Design review of a minibinder against methylated-DNA--[protein]-cysteine S-methyltransferase

The target is the DNA repair protein methylated-DNA--[protein]-cysteine S-methyltransferase, or possibly one domain of it: MARELRSKSFDEKVWLKLKEIPYGRVTTYKAIAIALGKPNAARAVGNACRKNPSAPDVPCHRVVKSNGGLGGYAKGPKRKKLLLQSEGVEIKNGVVENFYKILLKPRHI

The starting design is an 84-residue minibinder: QNSISPEAQEAFVRELARKEASAIRRQRARGKSEDDIEEGRIKSMITAISAFLAPIKDKEERRELHAEINQRILREIAEILASQ

Modelled complex:
Amino acid sequence: MARELRSKSFDEKVWLKLKEIPYGRVTTYKAIAIALGKPNAARAVGNACRKNPSAPDVPCHRVVKSNGGLGGYAKGPKRKKLLLQSEGVEIKNGVVENFYKILLKPRHI
Amino acid sequence: QNSISPEAQEAFVRELARKEASAIRRQRARGKSEDDIEEGRIKSMITAISAFLAPIKDKEERRELHAEINQRILREIAEILASQ
Repeated sequence: MARELRSKSFDEKVWLKLKEIPYGRVTTYKAIAIALGKPNAARAVGNACRKNPSAPDVPCHRVVKSNGGLGGYAKGPKRKKLLLQSEGVEIKNGVVENFYKILLKPRHI
Repeated sequence: QNSISPEAQEAFVRELARKEASAIRRQRARGKSEDDIEEGRIKSMITAISAFLAPIKDKEERRELHAEINQRILREIAEILASQ
């Protein structure tokens, strides 16, 4: 895994990190950027997520904003909400409920 | 405080998986896109699972069981569709 990451583009590294997010959990664009050793790259992580060629199998829908707001999704915000809800994630007024209980920190992805 | 027996969970999983697999086959036969079929299945399963789990008052227990049951149903759907 680590040796493969050296030969991959930034986008590909993001997509590999997305696979680490368990069903029913979420993380943030910032947390992924930190986990990749590029803590200031949250916007680039978002761009990589929008380019995800294998949604939802590579689960970019599990990446949300640091405030718990959903953010965008390649197949639209409605589909993102539905996918999260199907995984038991509750959403109220566009924000993940109990966010800090289901949030994965950088050290766990 | 209310709980749902493993037997009731198993019966619900099997019944809903059969219903959803049948719906997928009918929609494919009608020429519906896979994207529209998936959206309908997601909505249908959220509704059915939420209703089934309504007696569970603890929100965290309900959330965790929802995720588990949803995965079990998806696996069963895949098995049904692969067997035919």

The site centers on a target helix that presents basic K78 and R79, hydrophobic L82 and L83, and then Q85 and S86. Target loops add Y23, K75, G88 and E90. From helix 2 of the starting binder, D35 and E39 pair with the basic residues, while I42, K43 and I46 surround L82. From helix 3, K59 pairs with E90, R63 and H66 lie against G88, and A67, N70 and Q71 meet Y23. All structures and outcomes here are computed predictions, and none has been checked by experiment.

The first design, E39Y+H66K, is predicted to bind better than the start. Binder position 39 gives up salt bridges to target K78 and R79 and lays a tyrosine against R79 and L82. On helix 3, K66 trades the histidine's contact with target G88 for a salt bridge to E90. Either the broader ring surface or the new charge pair could account for the gain. Both substitutions carry forward as the running best.

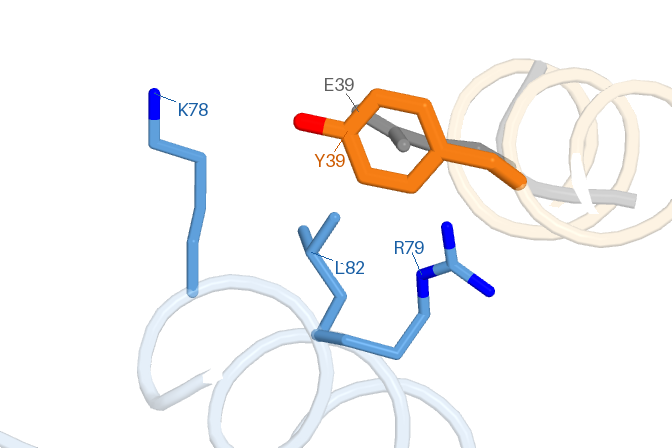
E39Y is shown with the old side chain in gray, the new one in orange, and target K78, R79 and L82 in blue. The close-ups each come from a single predicted structure, whose polar contacts are dashed; only those that persist from model to model count as bonds in the text.

K66Y scores far below the running best. The tyrosine rests on target S86 and G88 but cannot replace the salt bridge to E90. Other helix 3 contacts also disappear, including the pairing of binder E60 with target K101. This single substitution suggests that a positive charge suits the spot much better than an aromatic ring.

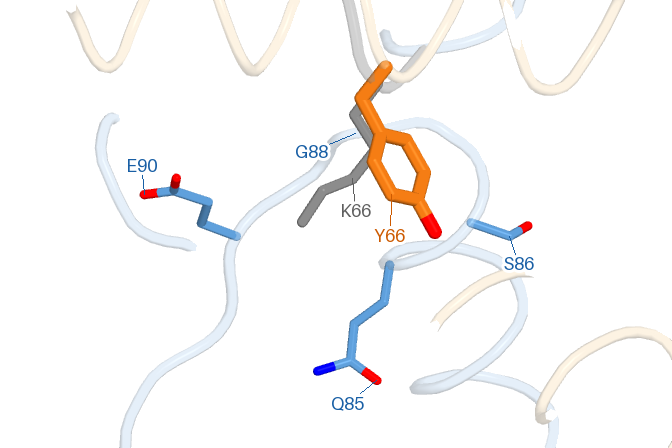
K66Y is shown beside target Q85, S86, G88 and E90.

I46V scores about level with the running best and is not kept. The smaller valine on helix 2 still touches target L82 and S86, so either branched hydrophobic side chain seems adequate here.

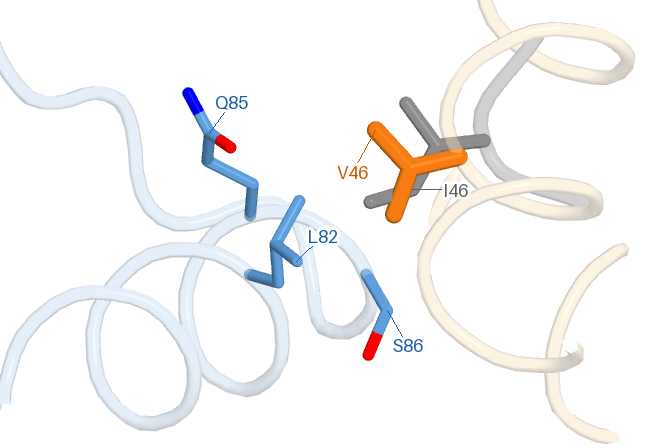
I46V is shown with target L82, Q85 and S86.

E20V leaves the score essentially unchanged and is also set aside. The position lies on binder helix 1, where neither glutamate nor valine makes a lasting contact with the target.

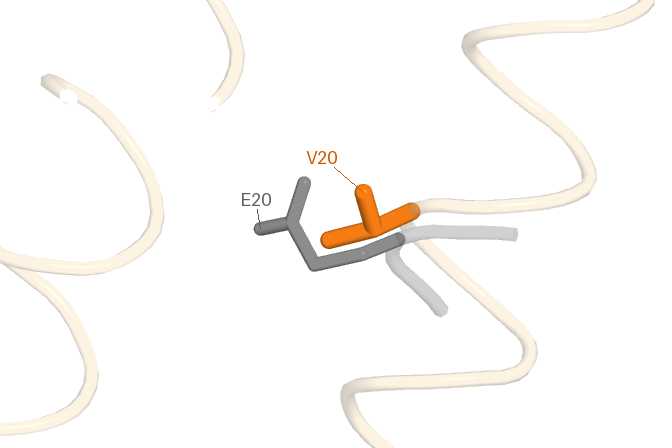
E20V is shown with no target residue near enough to draw.

E38Q+I42R+K66R+Q71L is far inferior by the score. The model cannot place this binder reliably, so only the old contacts offer clues. Binder E38 pairs with target K75 and R79, I42 covers L82 and L83, K66 pairs with E90, and Q71 meets Y23. Removing an acid and putting arginine on the leucines, close to basic residues, is plausibly costly, though no substitution is isolated.

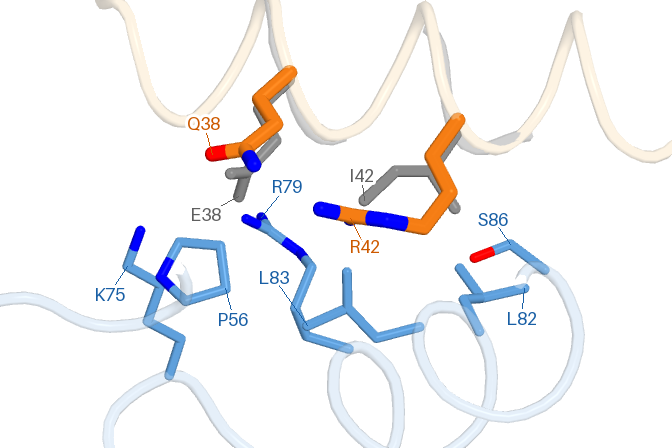
I42R and E38Q are laid onto the earlier pose, near target K75, R79, L82 and L83.

Y39E+T47A is expected to hurt binding. Glutamate at binder position 39 recovers the salt bridges to target K78 and R79 but loses the tyrosine's packing against R79 and L82, and binder K43 again sits near the like charge of K78. Position 47 has no stable target contact in either form, making the lost ring the likelier cause.

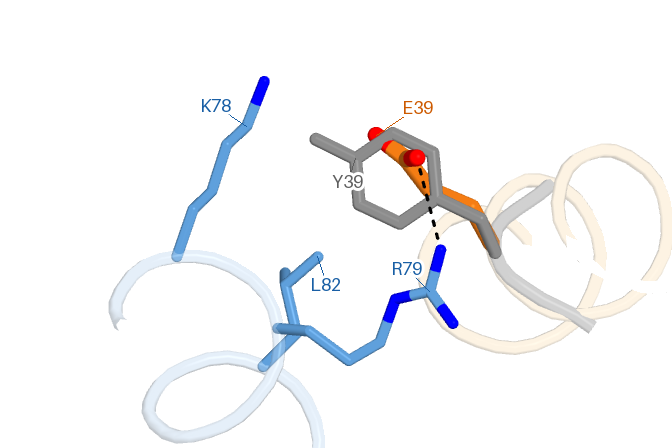
Y39E is shown beside target K78, R79 and L82.

E60F+R63K is predicted to bind worse. On helix 3, phenylalanine removes the salt bridge from binder E60 to target K101 and finds no partner of its own. K63 stays against target G88 and also touches E90, while binder K66 loses its bridge to E90. The loss of charge pairing may explain the decline, but the substitutions cannot be separated.

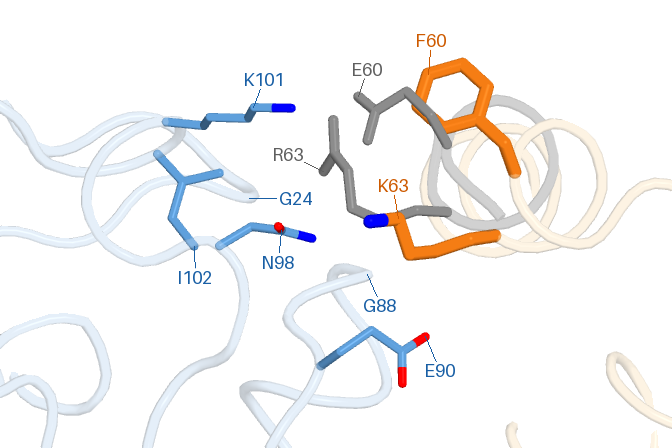
R63K and E60F appear with target residues including G88, E90 and K101.

R63A+K66H+N70Q+Q71M scores far below the running best and yields no dependable binding arrangement. In the running best, these helix 3 residues run from target G88 and E90 to S86 and Y23, with binder N70 hydrogen bonding to Y23. Changing their charge and reach together probably undermines this whole side of the interface.

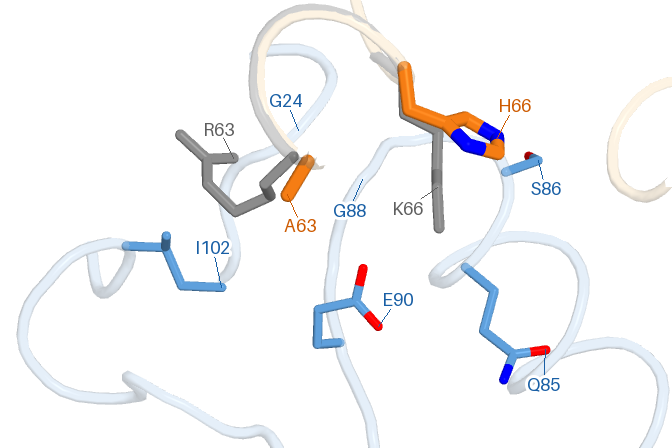
R63A and K66H are overlaid on the earlier pose, near target G24, S86, G88 and E90.

D35S+Y39E+I46H+R63E is predicted to bind far worse, and its placement on the target is uncertain. The binder loses the acid that pairs with target K75 and R79, as well as the tyrosine ring. It also puts a more polar histidine where I46 meets target L82, and an acid where R63 meets G88, near acidic E90. Any of these could contribute.

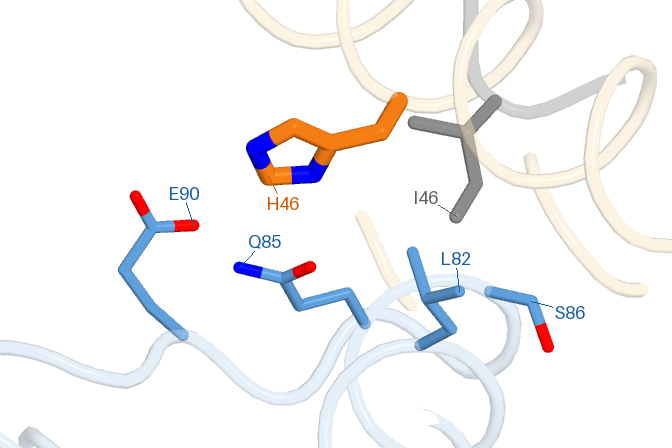
I46H is shown with target L82, Q85, S86 and E90.

R25L is superior by the score and joins E39Y+H66K in the running best. Neither arginine nor leucine at this helix 1 position holds a contact with the target, so the contacts do not explain the gain. An effect on the binder's own fold is possible.

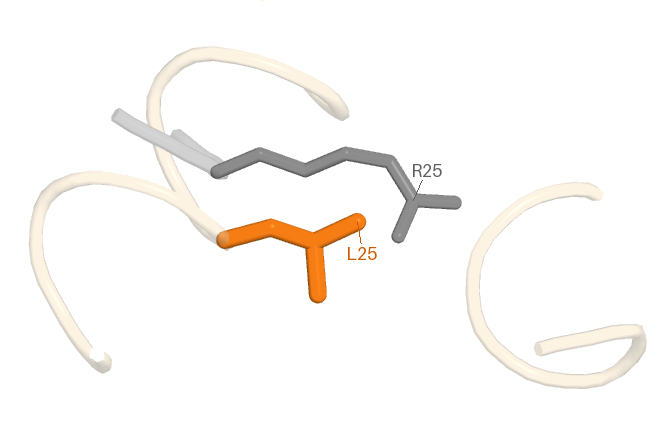
R25L is shown with no target residue within drawing distance.

Y39E+E60S scores far below the new running best. Binder position 39 again exchanges packing for salt bridges to target K78 and R79, and serine cannot maintain the bridge from position 60 to target K101. Binder I46 also loses touch with target L82, and D35 trades its salt bridge to R79 for a backbone hydrogen bond. Disturbing both helices at once may account for the size of the drop.

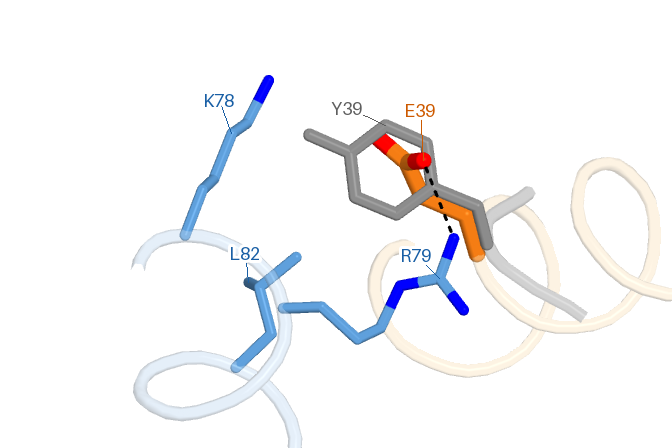
Y39E appears with target K78, R79 and L82.

E20V+I42L is inferior by the score. Binder position 20 stays off the interface, and leucine at 42 covers target L82 and L83 as isoleucine does. Elsewhere, binder R63 loses contact with target E90, and Q71 loses its backbone hydrogen bond to Y23. E20V alone makes little difference on the earlier background, which points tentatively to I42L in this setting, although the local contacts show no reason.

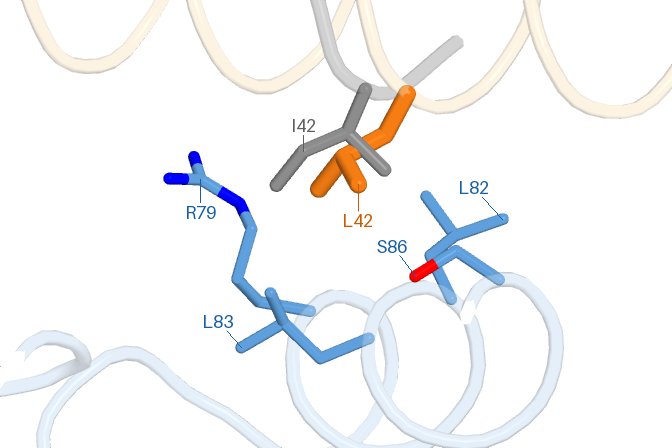
I42L is shown among target R79, L82, L83 and S86.

I42Y+E60L+R63Q+Q71N is expected to hurt greatly, and the model finds no convincing way to seat it. Tyrosine may be too bulky where binder I42 meets target L82 and L83. The design also removes the acid facing target K101, replaces the arginine that hydrogen bonds to the G88 backbone, and shortens the side chain against Y23. Their separate costs are unknown.

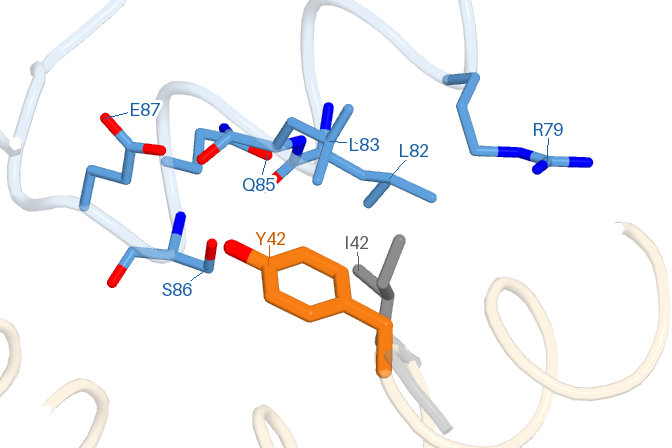
I42Y is laid onto the earlier pose, with target residues including R79, L82, L83 and S86.

K43Y+E60Q+R63Q+Q71T is far inferior by the score, again without a reliable placement. Binder K43 lies against target L82 in the running best, while the other residues meet K101, the G88 loop and Y23. This design and the preceding one both alter positions 60, 63 and 71, hinting that helix 3 tolerates their joint replacement poorly.

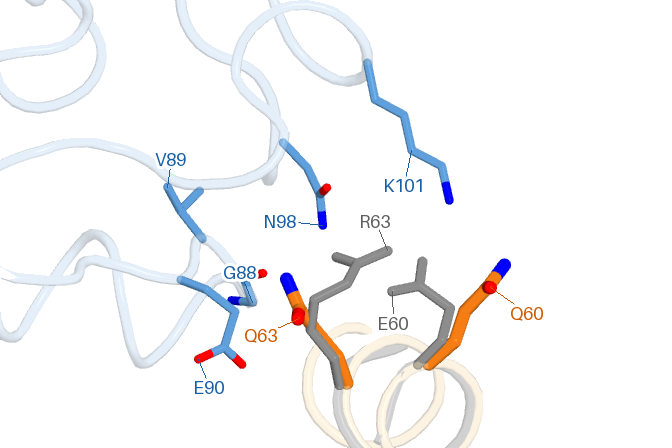
R63Q and E60Q are overlaid on the earlier pose, near target G88, E90 and K101.

Q1N+G40N+I42L+T47A is predicted to bind better and becomes the running best. Only L42 touches the target, keeping the contacts with L82 and L83. Position 1 at the binder's terminus and positions 40 and 47 on helix 2 stay clear. Nearby, binder Y39 gains packing against target K78, and D35 switches from a salt bridge to a backbone hydrogen bond with R79, while R63 loses its hydrogen bond to G88. A small adjustment of helix 2 may be responsible. Since I42L also appears in a design that scores lower, the credit belongs to the combination.

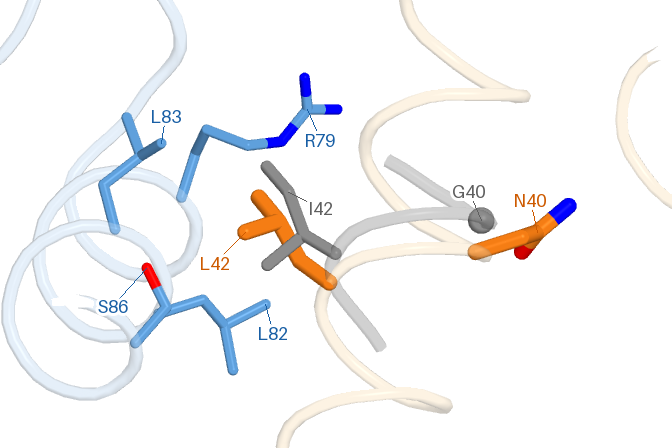
I42L and G40N are shown with target R79, L82, L83 and S86.

R63E+A67E scores far below this running best, and no trustworthy complex emerges. Before the change, binder R63 rests on target G88 and A67 makes a backbone hydrogen bond with Y23. The added acids would lie near target E87 and E90, so repulsion is a reasonable guess, as is crowding where the small alanine sits.

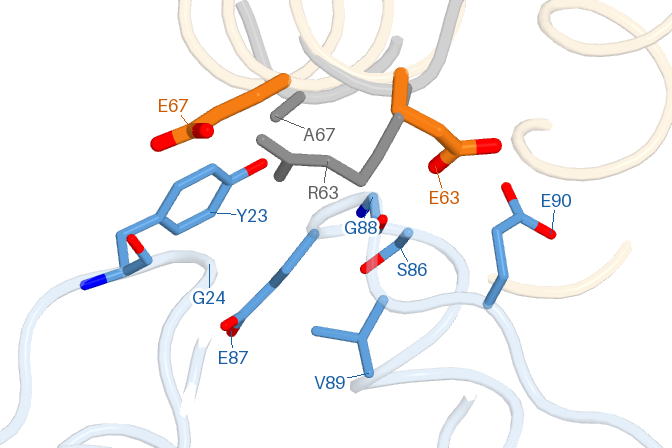
A67E and R63E are laid onto the earlier pose, near target Y23, E87, G88 and E90.

Y39E+I46V is predicted to bind worse. Binder Y39 now hydrogen bonds to target K78 and lies across K78, R79 and L82, whereas glutamate engages only R79. Valine at 46 touches target Q85 and S86 but not L82. Both positions thus let go of the same leucine, a plausible source of the loss.

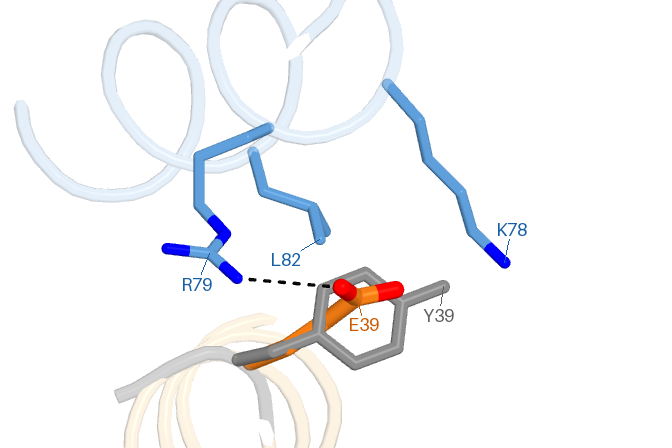
Y39E is drawn next to target K78, R79 and L82.

I46V alone scores about the same as the running best and is not carried forward. Valine here reaches target L82, Q85 and S86. Binder D35 and R62 gain salt bridges to target R79 and E90 respectively, and Y39 loses its packing against K78, with no clear net effect. This suggests that the preceding loss comes mainly from Y39E.

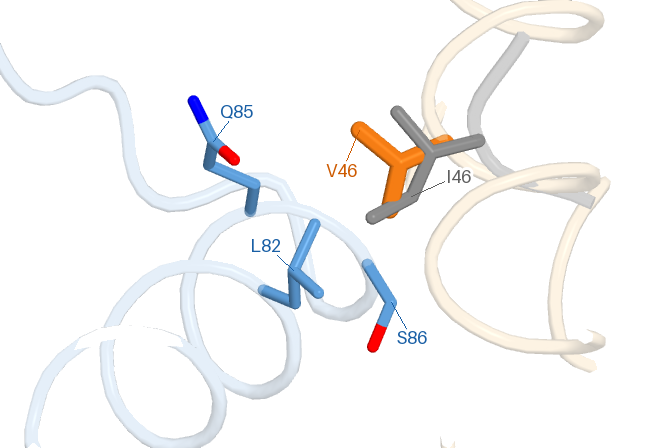
I46V appears beside target L82, Q85 and S86.

K59S makes no clear difference to the score and is not adopted. Although this helix 3 lysine pairs with target E90 in the starting design, it has no persistent target contact in the running best, where binder K66 holds that pairing. Serine makes none either.

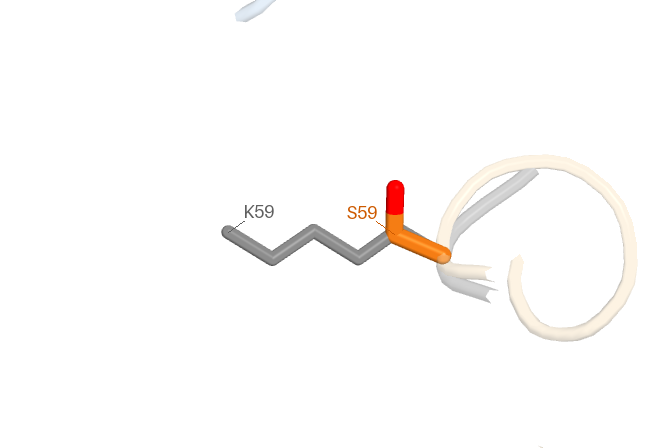
K59S is shown with no target residue close enough to include.

The best design overall carries Q1N+R25L+E39Y+G40N+I42L+T47A+H66K, has a confidently modelled interface, and is predicted to bind far better than the start: NNSISPEAQEAFVRELARKEASAILRQRARGKSEDDIEYNRLKSMIAAISAFLAPIKDKEERRELKAEINQRILREIAEILASQ

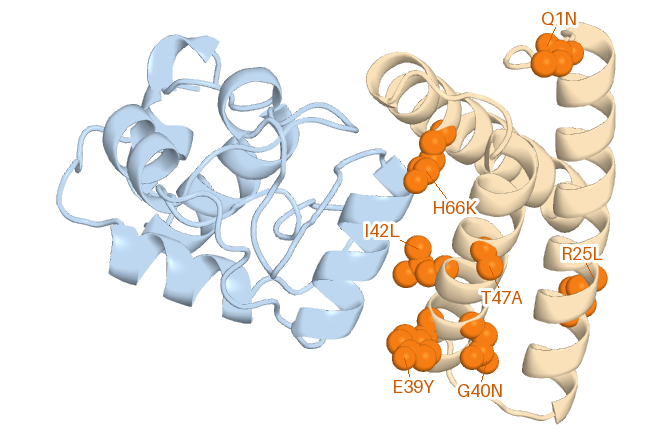
The whole final complex is shown with the target in pale blue, the binder in pale orange, and side chains that differ from the start as orange spheres.

The predictions favor a binder that covers target L82 and L83 with hydrophobic side chains and matches the charges on either side. On binder helix 2, that means leucine or isoleucine at 42, depending on context, isoleucine or valine at 46, and acids at 35 and 38 facing target K75 and R79. At 39 they favor tyrosine over glutamate despite the basic neighbors, probably because a ring can cover both L82 and the long carbon chains of K78 and R79.

On binder helix 3, they favor lysine at 66 opposite target E90, and retaining R63 against target G88 and A67, N70 and Q71 around target Y23. The evidence for those retained residues, and for keeping binder E60, comes only from combined substitutions. The changes to avoid are tyrosine at 66, glutamate at 39 and, less certainly, arginine or tyrosine at 42, acids at 63 and 67, or replacing several helix 3 contact residues at once.